Q: How does a nanobody grip a surface where positively charged arginines and lysines lie among oily side chains and exposed backbone? That is the problem posed by this site on large ribosomal subunit protein mL53 from Lipomycetaceae.

The target sequence is: MMTKYFTSAIVRFDPLSQRKTARIFLARIPPTTRNLIKIRTEFLGKSSTDKPLISVTFRDGKTIDIDPSKESIGDVIERLDRHSRALHLQEQMNS

The starting nanobody is: EVQLVESGGGLVQAGGSLRLSCAASGFTLSNYSVDWYRQAPGKQRVVVASISVNGITGYSNSVKGRFTISRDNAKNTVYLQMNSLKPEDTAVYYCAALDVDRDSDEIDYWGQGTQVTVSS

Co-folded model of the target and the binder:
């Protein structure tokens, strides 16, 4: 998972659910970028009306919102990596 | 044998502090996400705090700013520092470990629990 261009992430999930995608996303953030990203974790309660969420904001201000209950970790990484690759190419052209 | 053992519970005055420990034996805790749960009498078990394998933390709104979860992989232990304790924090506290790389969504290990009692 290419995290260089992440500026913030919001991860909302129920820890007691059978939903590992959000936990795996958090585990895949490497130590080199972990402290550069503003990460907020929110727990869903039984009475919560909020949906599970992975929301990533990039250096260009773009935000990608993903429902981790509907997508595998592989699909999540591919969607985020697609935008990171576009930003990486743009960075190389400007250096 | 594989187990999680909580310690550090007890009786404390309101406004006081306690530090809970969750020590793993028989397996390496550094590969696990660790949660702290609590269960008050007659209530359902609820999450209090979580720490990922790479140290990303999360807190319930009821404890945010008062409780701090941390891990010490060299000691194979996770801690819950509880400050500014209130009578509503009275519960049995459980640690739980989940391996995010296993092909199972269930909690892999639960501790036996430690009683925390906060008197007014």
């Amino acid at each position: 998972m290419m995290t260089k261009y992440f500026t913030s992430a919001i991860v909302r999930f129920d820890p007691l659910s059978q939903r590992k995608t959000a936990r795996i996303f958090l585990a895949r953030i490497p130590p080199t970028t972990r402290n550069l990203i503003k990460i907020r974790t929110e727990f869903l309660g039984k009475s919560s009306t909020d949906k599970p969420l992975i929301s990533v904001t990039f250096r260009d201000g773009k935000t990608i919102d993903i429902d981790p209950s509907k997508e595998s970790i592989g699909d999540v990484i591919e969607r985020l990596d697609r935008h990171s690759r576009a930003l990486h190419l743009q960075e190389q052209m400007n250096s | 044998e594989v187990q999680l053992v909580e310690s550090g519970g007890g009786l404390v005055q309101a406004g006081g502090s306690l530090r809970l420990s969750c020590a793993a034996s028989g397996f390496t805790l550094s590969n696990y996400s660790v949660d702290w749960y609590r269960q008050a009498p007659g209530k359902q078990r609820v999450v209090v705090a979580s720490i990922s394998v790479n140290g990303i933390t999360g807190y319930s709104n009821s404890v945010k700013g008062r409780f701090t979860i941390s891990r010490d992989n060299a000691k194979n232990t996770v801690y819950l520092q509880m400050n500014s304790l209130k009578p509503e924090d009275t519960a049995v506290y459980y640690c739980a470990a989940l391996d995010v790389d296993r092909d199972s969504d269930e909690i892999d290990y639960w501790g036996q629990g430690t009683q925390v009692t906060v008197s007014s």

A: It has to cover the oily groups while compensating polar ones for the water they lose. All structures and outcomes here are computed rather than measured, with binding inferred from models of the complex. Residues are numbered sequentially along each chain, and each candidate is built on and compared with the incumbent, the best design so far.

Q: Is the V100Q candidate predicted to be a tighter or a looser binder than the start?

A: Looser. In CDR3, binder Val100 rests against target Arg23, whereas the glutamine version cannot be placed reliably. A compact, nonpolar side chain may suit this spot better.

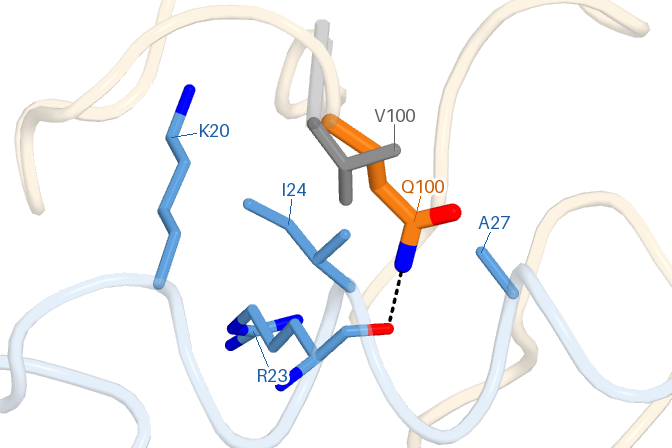
V100Q is shown near target Lys20, Arg23, Ile24 and Ala27, with the old side chain gray, the new one orange and target residues blue. The close-ups each come from a single predicted structure, whose polar contacts are dashed; the text goes by what most predictions agree on, which may be fewer bonds.

Q: Do I56G and D99N leave the target bound more firmly in the model?

A: No, far less firmly. Binder Ile56, in CDR2, nestles among target Leu26, Ile29, Arg34 and Ile39, while binder Asp99 has no consistent partner. The candidate finds no convincing fit. Lost hydrophobic packing is a likely cause, though the swaps are not separated.

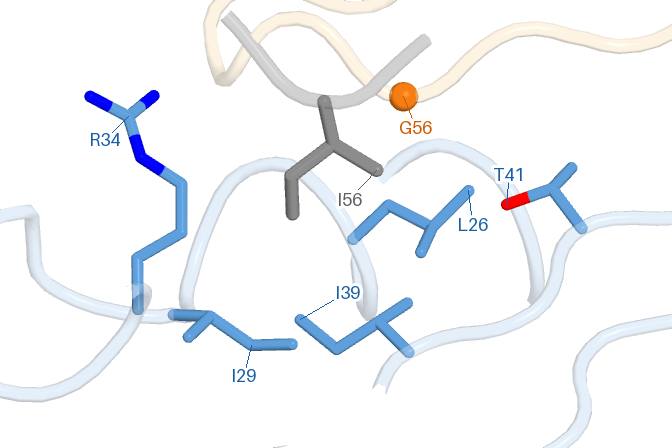
I56G is shown with target Leu26, Ile29, Arg34 and Ile39.

Q: How do S52F and E106L affect the computed favourability of binding?

A: It goes up, making this the incumbent. Binder Ser52 has no regular contact, but Phe52 lies against target Arg23, Leu26 and Ala27. Binder Glu106 grazes target Gln18, whereas Leu106 meets target Ser17. Together they seem to outweigh the loss of binder Ser33's hydrogen bond to target Arg23 and of packing by binder Ser50 and Val53.

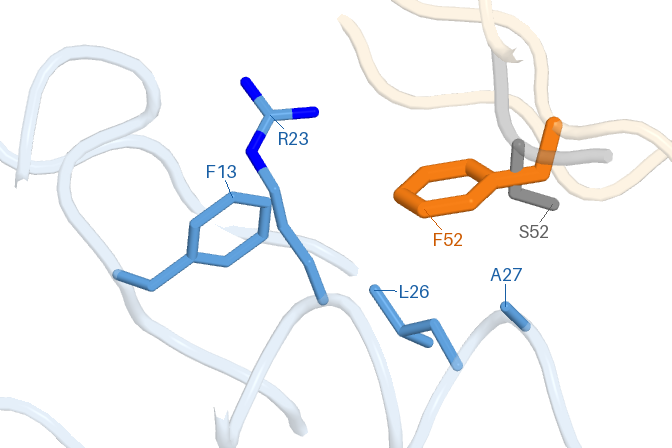
S52F is shown with target Phe13, Arg23, Leu26 and Ala27.

Q: With Y59Q and R102Y, is the nanobody expected to bind less or more avidly?

A: Less avidly. Binder position 59 only skims the target either way. Binder Arg102 makes a backbone hydrogen bond to target Lys20, while Tyr102 merely brushes target Ile24. New packing of binder Val100 on that isoleucine apparently cannot compensate.

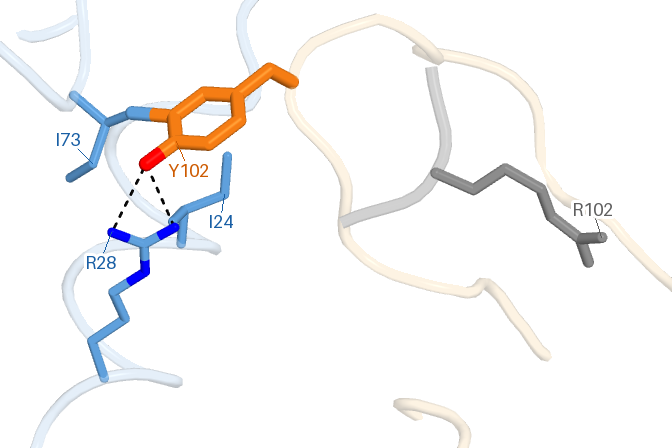
R102Y is shown with target Ile24, Arg28 and Ile73, the old binder laid onto the new pose.

Q: Do S50M and N54K give a tighter or a looser predicted binder?

A: Looser. Unlike serine, binder Met50 fits against target Phe13, Pro15, Arg23 and Phe43. However, binder Asn54 hydrogen-bonds to the backbone of target Leu26, Ala27 and Ile29. Lys54 gives that up, leaning on target Pro31 and keeping its backbone bond to target Arg34. Binder Ile56 also loses some packing, and these losses probably outweigh the gains.

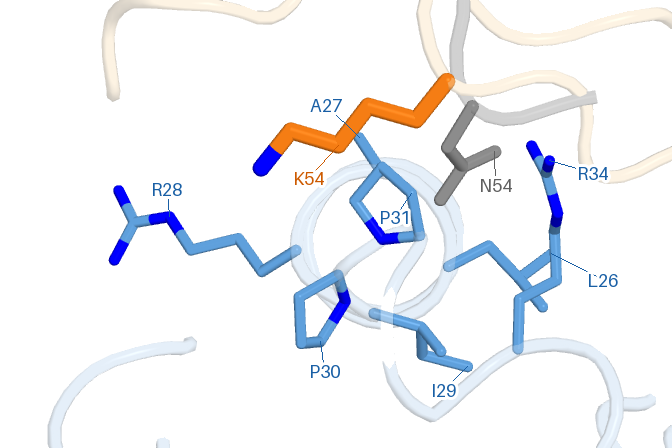
N54K is shown with target Leu26, Ala27, Ile29, Pro31 and Arg34.

Q: Is F52Y expected to hold the target more firmly than the incumbent does?

A: No, less firmly. Binder Tyr52 keeps target Arg23 and Leu26 but loses Ala27, which binder Val100 picks up. The added hydroxyl may be awkward to bury in this largely nonpolar niche.

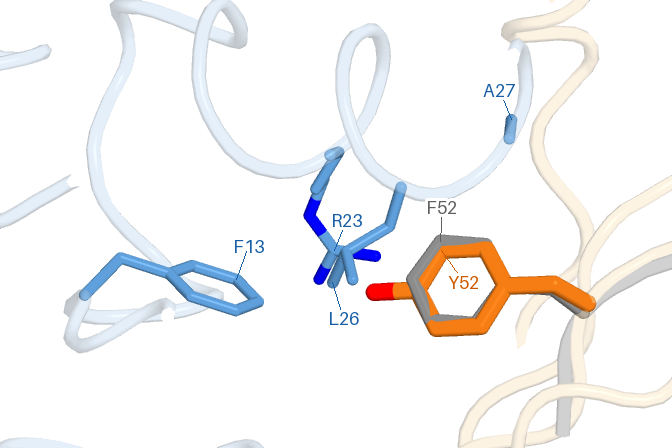
F52Y is shown with target Phe13, Arg23, Leu26 and Ala27.

Q: What happens to the predicted favourability of binding with N54Y and D103I?

A: It falls steeply, and no dependable arrangement emerges. Binder Asp103 only grazes target Lys20, so suspicion falls on losing binder Asn54, whose small amide bonds to the target backbone in a way a bulky ring is unlikely to copy. Either swap could contribute.

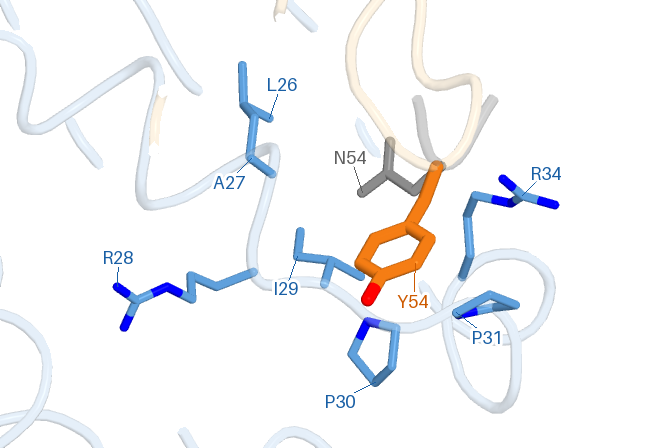
N54Y is shown with target Leu26, Ala27, Ile29 and Arg34.

Q: Does the candidate with I56G and D101R bind less or more avidly in the model?

A: Far less avidly, with no trustworthy placement. Glycine again removes the binder side chain that fills the space by target Leu26, Ile29 and Ile39. Binder Asp101 lightly touches target Ile24 and Arg28, so arginine there might add repulsion.

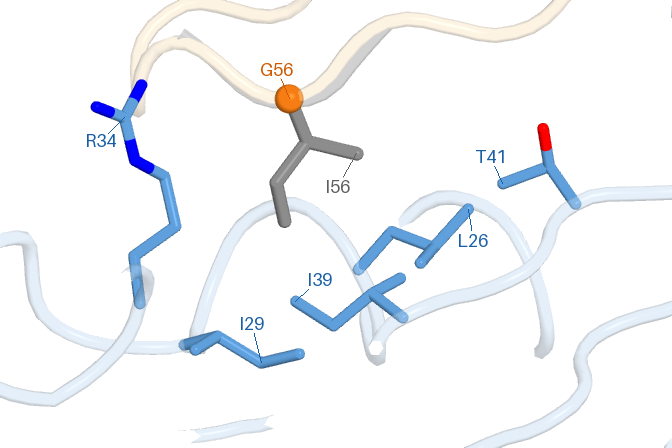
I56G is shown with target Leu26, Ile29, Arg34 and Ile39, the variant laid onto the earlier design's pose.

Q: Is I107P predicted to make binding tighter or looser?

A: Tighter, and the swap is kept. Neither isoleucine nor proline at this CDR3 position engages the target consistently, although binder Val47 gains packing on target Leu16. Proline may restrain the loop usefully, but its contacts do not explain the result.

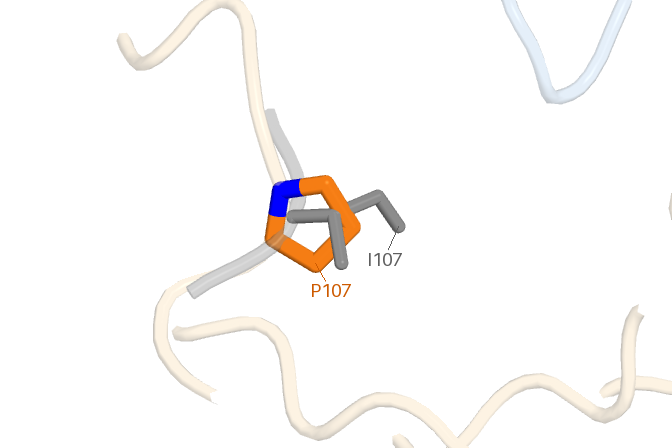
I107P is shown with no target residue close enough to be drawn.

Q: Do S50D and L98W leave the modelled complex more firmly bound?

A: No, less firmly. Binder Ser50 hardly reaches target Arg23 and Phe43, while Asp50 forms a salt bridge with the first and rests on the second. Binder Trp98 contacts target Arg23 as leucine does. These contacts leave the decline unexplained, though burying a charge or fitting a larger ring may be costly.

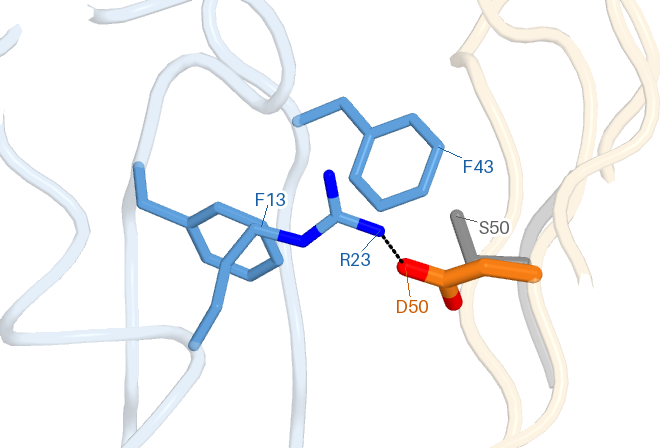
S50D is shown with target Phe13, Arg23 and Phe43.

Q: How does the computed favourability of binding respond to D35Y and N99 arriving by the swap D99N?

A: It rises, and both swaps join the incumbent. In CDR1, binder Asp35's salt bridge with target Arg23 gives way to Tyr35 lying on target Phe13 and Pro15. Binder position 99, previously unengaged, gains a backbone hydrogen bond to target Arg23. Binder Ser50, Leu98 and Arg102 add packing, while Gln44 and Thr57 lose hydrogen bonds. Better nonpolar coverage plausibly helps, but the credit belongs to the pair.

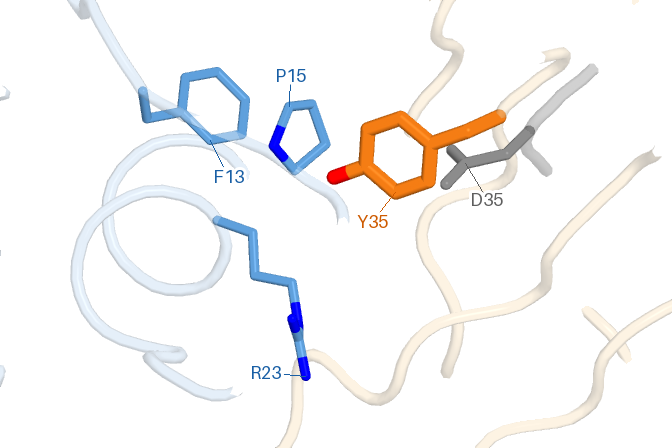
D35Y is shown with target Phe13, Pro15 and Arg23.

Q: With L98I and N99E, is the target expected to be bound less or more avidly?

A: Far less avidly. Binder Leu98 sits against target Leu16 and Arg23, which Ile98 only skims. Binder Glu99 lacks Asn99's backbone bond to target Arg23 and just brushes target Lys20. Altered branching and added charge may together unseat this stretch of CDR3.

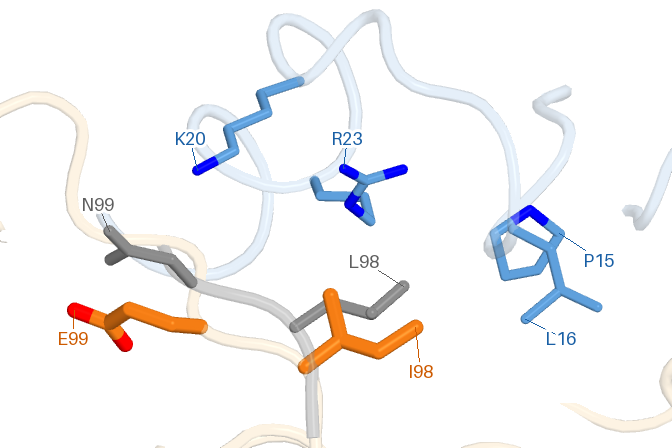
L98I and N99E are shown with target Pro15, Leu16, Lys20 and Arg23.

Q: Is predicted binding tighter or looser with S33W and N54Y?

A: Much looser, and the placement becomes uncertain. Binder Ser33 scarcely meets target Arg23, and tryptophan could crowd that space. Tyrosine again removes the binder amide that bonds to the target backbone, a plausible but unisolated cause.

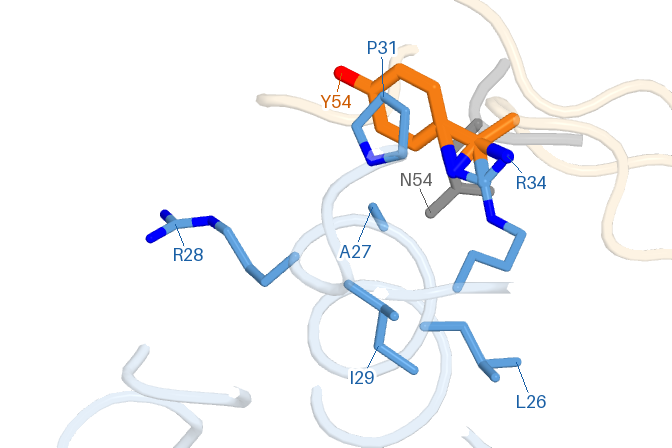
N54Y is shown with target Leu26, Ala27, Ile29 and Arg34.

Q: Do I56P and Y59R give a firmer predicted hold?

A: No, a far weaker one, without a credible bound arrangement. Proline may bend CDR2 and miss the hydrophobic patch that binder Ile56 covers. Arginine also puts a charge where binder Tyr59 grazes target Thr41 and Phe43.

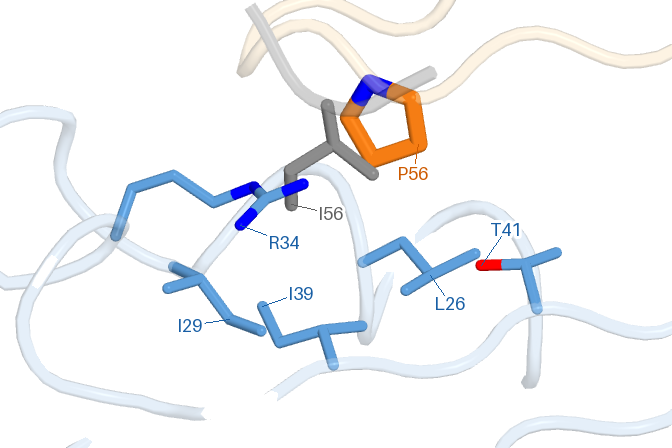
I56P is shown with target Leu26, Ile29, Arg34 and Ile39.

Q: How do F52A and L98A change the modelled favourability of binding?

A: It drops sharply, and the nanobody has no reliable position. Binder Phe52 and Leu98 both press on target Arg23, with the former also covering target Leu26 and Ala27 and the latter target Leu16. Alanines are presumably too short to do this.

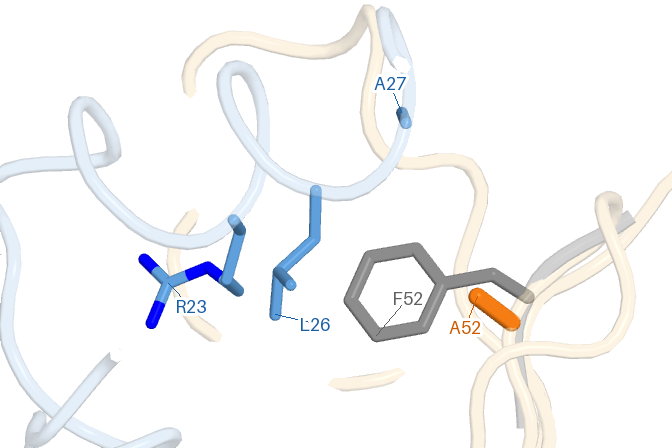
F52A is shown with target Arg23, Leu26 and Ala27.

Q: Is the candidate with Y35M and D108E predicted to bind less or more avidly?

A: Far less avidly. Binder Met35 retains tyrosine's contact with target Pro15 but loses target Phe13. Either acid at binder position 108 forms a salt bridge with target Arg23. That suggests the missing ring matters, though the longer acid could also strain the fit.

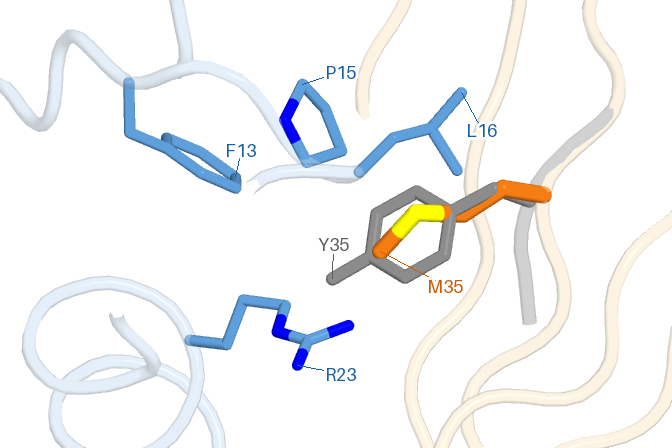
Y35M is shown with target Phe13, Pro15, Leu16 and Arg23.

Q: Which design comes out best overall?

A: The incumbent carrying D35Y, S52F, D99N, E106L and I107P. Its predicted binding is far better than the start's, and its interface is modelled with confidence.

Its sequence is: EVQLVESGGGLVQAGGSLRLSCAASGFTLSNYSVYWYRQAPGKQRVVVASIFVNGITGYSNSVKGRFTISRDNAKNTVYLQMNSLKPEDTAVYYCAALNVDRDSDLPDYWGQGTQVTVSS

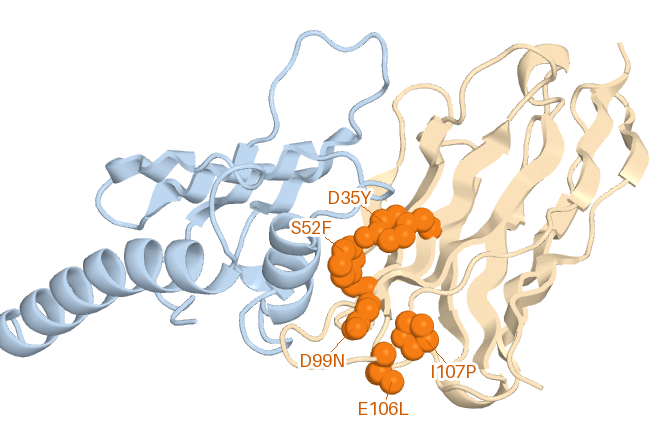
The final complex is shown with the target pale blue, the binder pale orange and side chains that differ from the start as orange spheres.

Q: What does this target want from a binder?

A: In CDR2, the predictions favor Phe52, without a hydroxyl, against the target helix, the small amide of Asn54 for exposed target backbone, and hydrophobic Ile56 beside target Leu26, Ile29 and Ile39. They favor aromatic binder Tyr35 over target Phe13 and Pro15, with framework residues Tyr37, Val47 and Trp110 around target Leu16.

In CDR3, they favor Pro107 and a mixed setting for target Arg23: nonpolar packing from binder Leu98 and Val100, a backbone hydrogen bond from Asn99 and a salt bridge from Asp108.

They disfavor shrinking the hydrophobic anchors, enlarging binder Asn54 or putting glutamine at binder position 100, and an extra salt bridge is no assurance of better predicted binding. Since most swaps come in pairs, the preferences at binder positions 52, 100 and 107 are the most directly supported.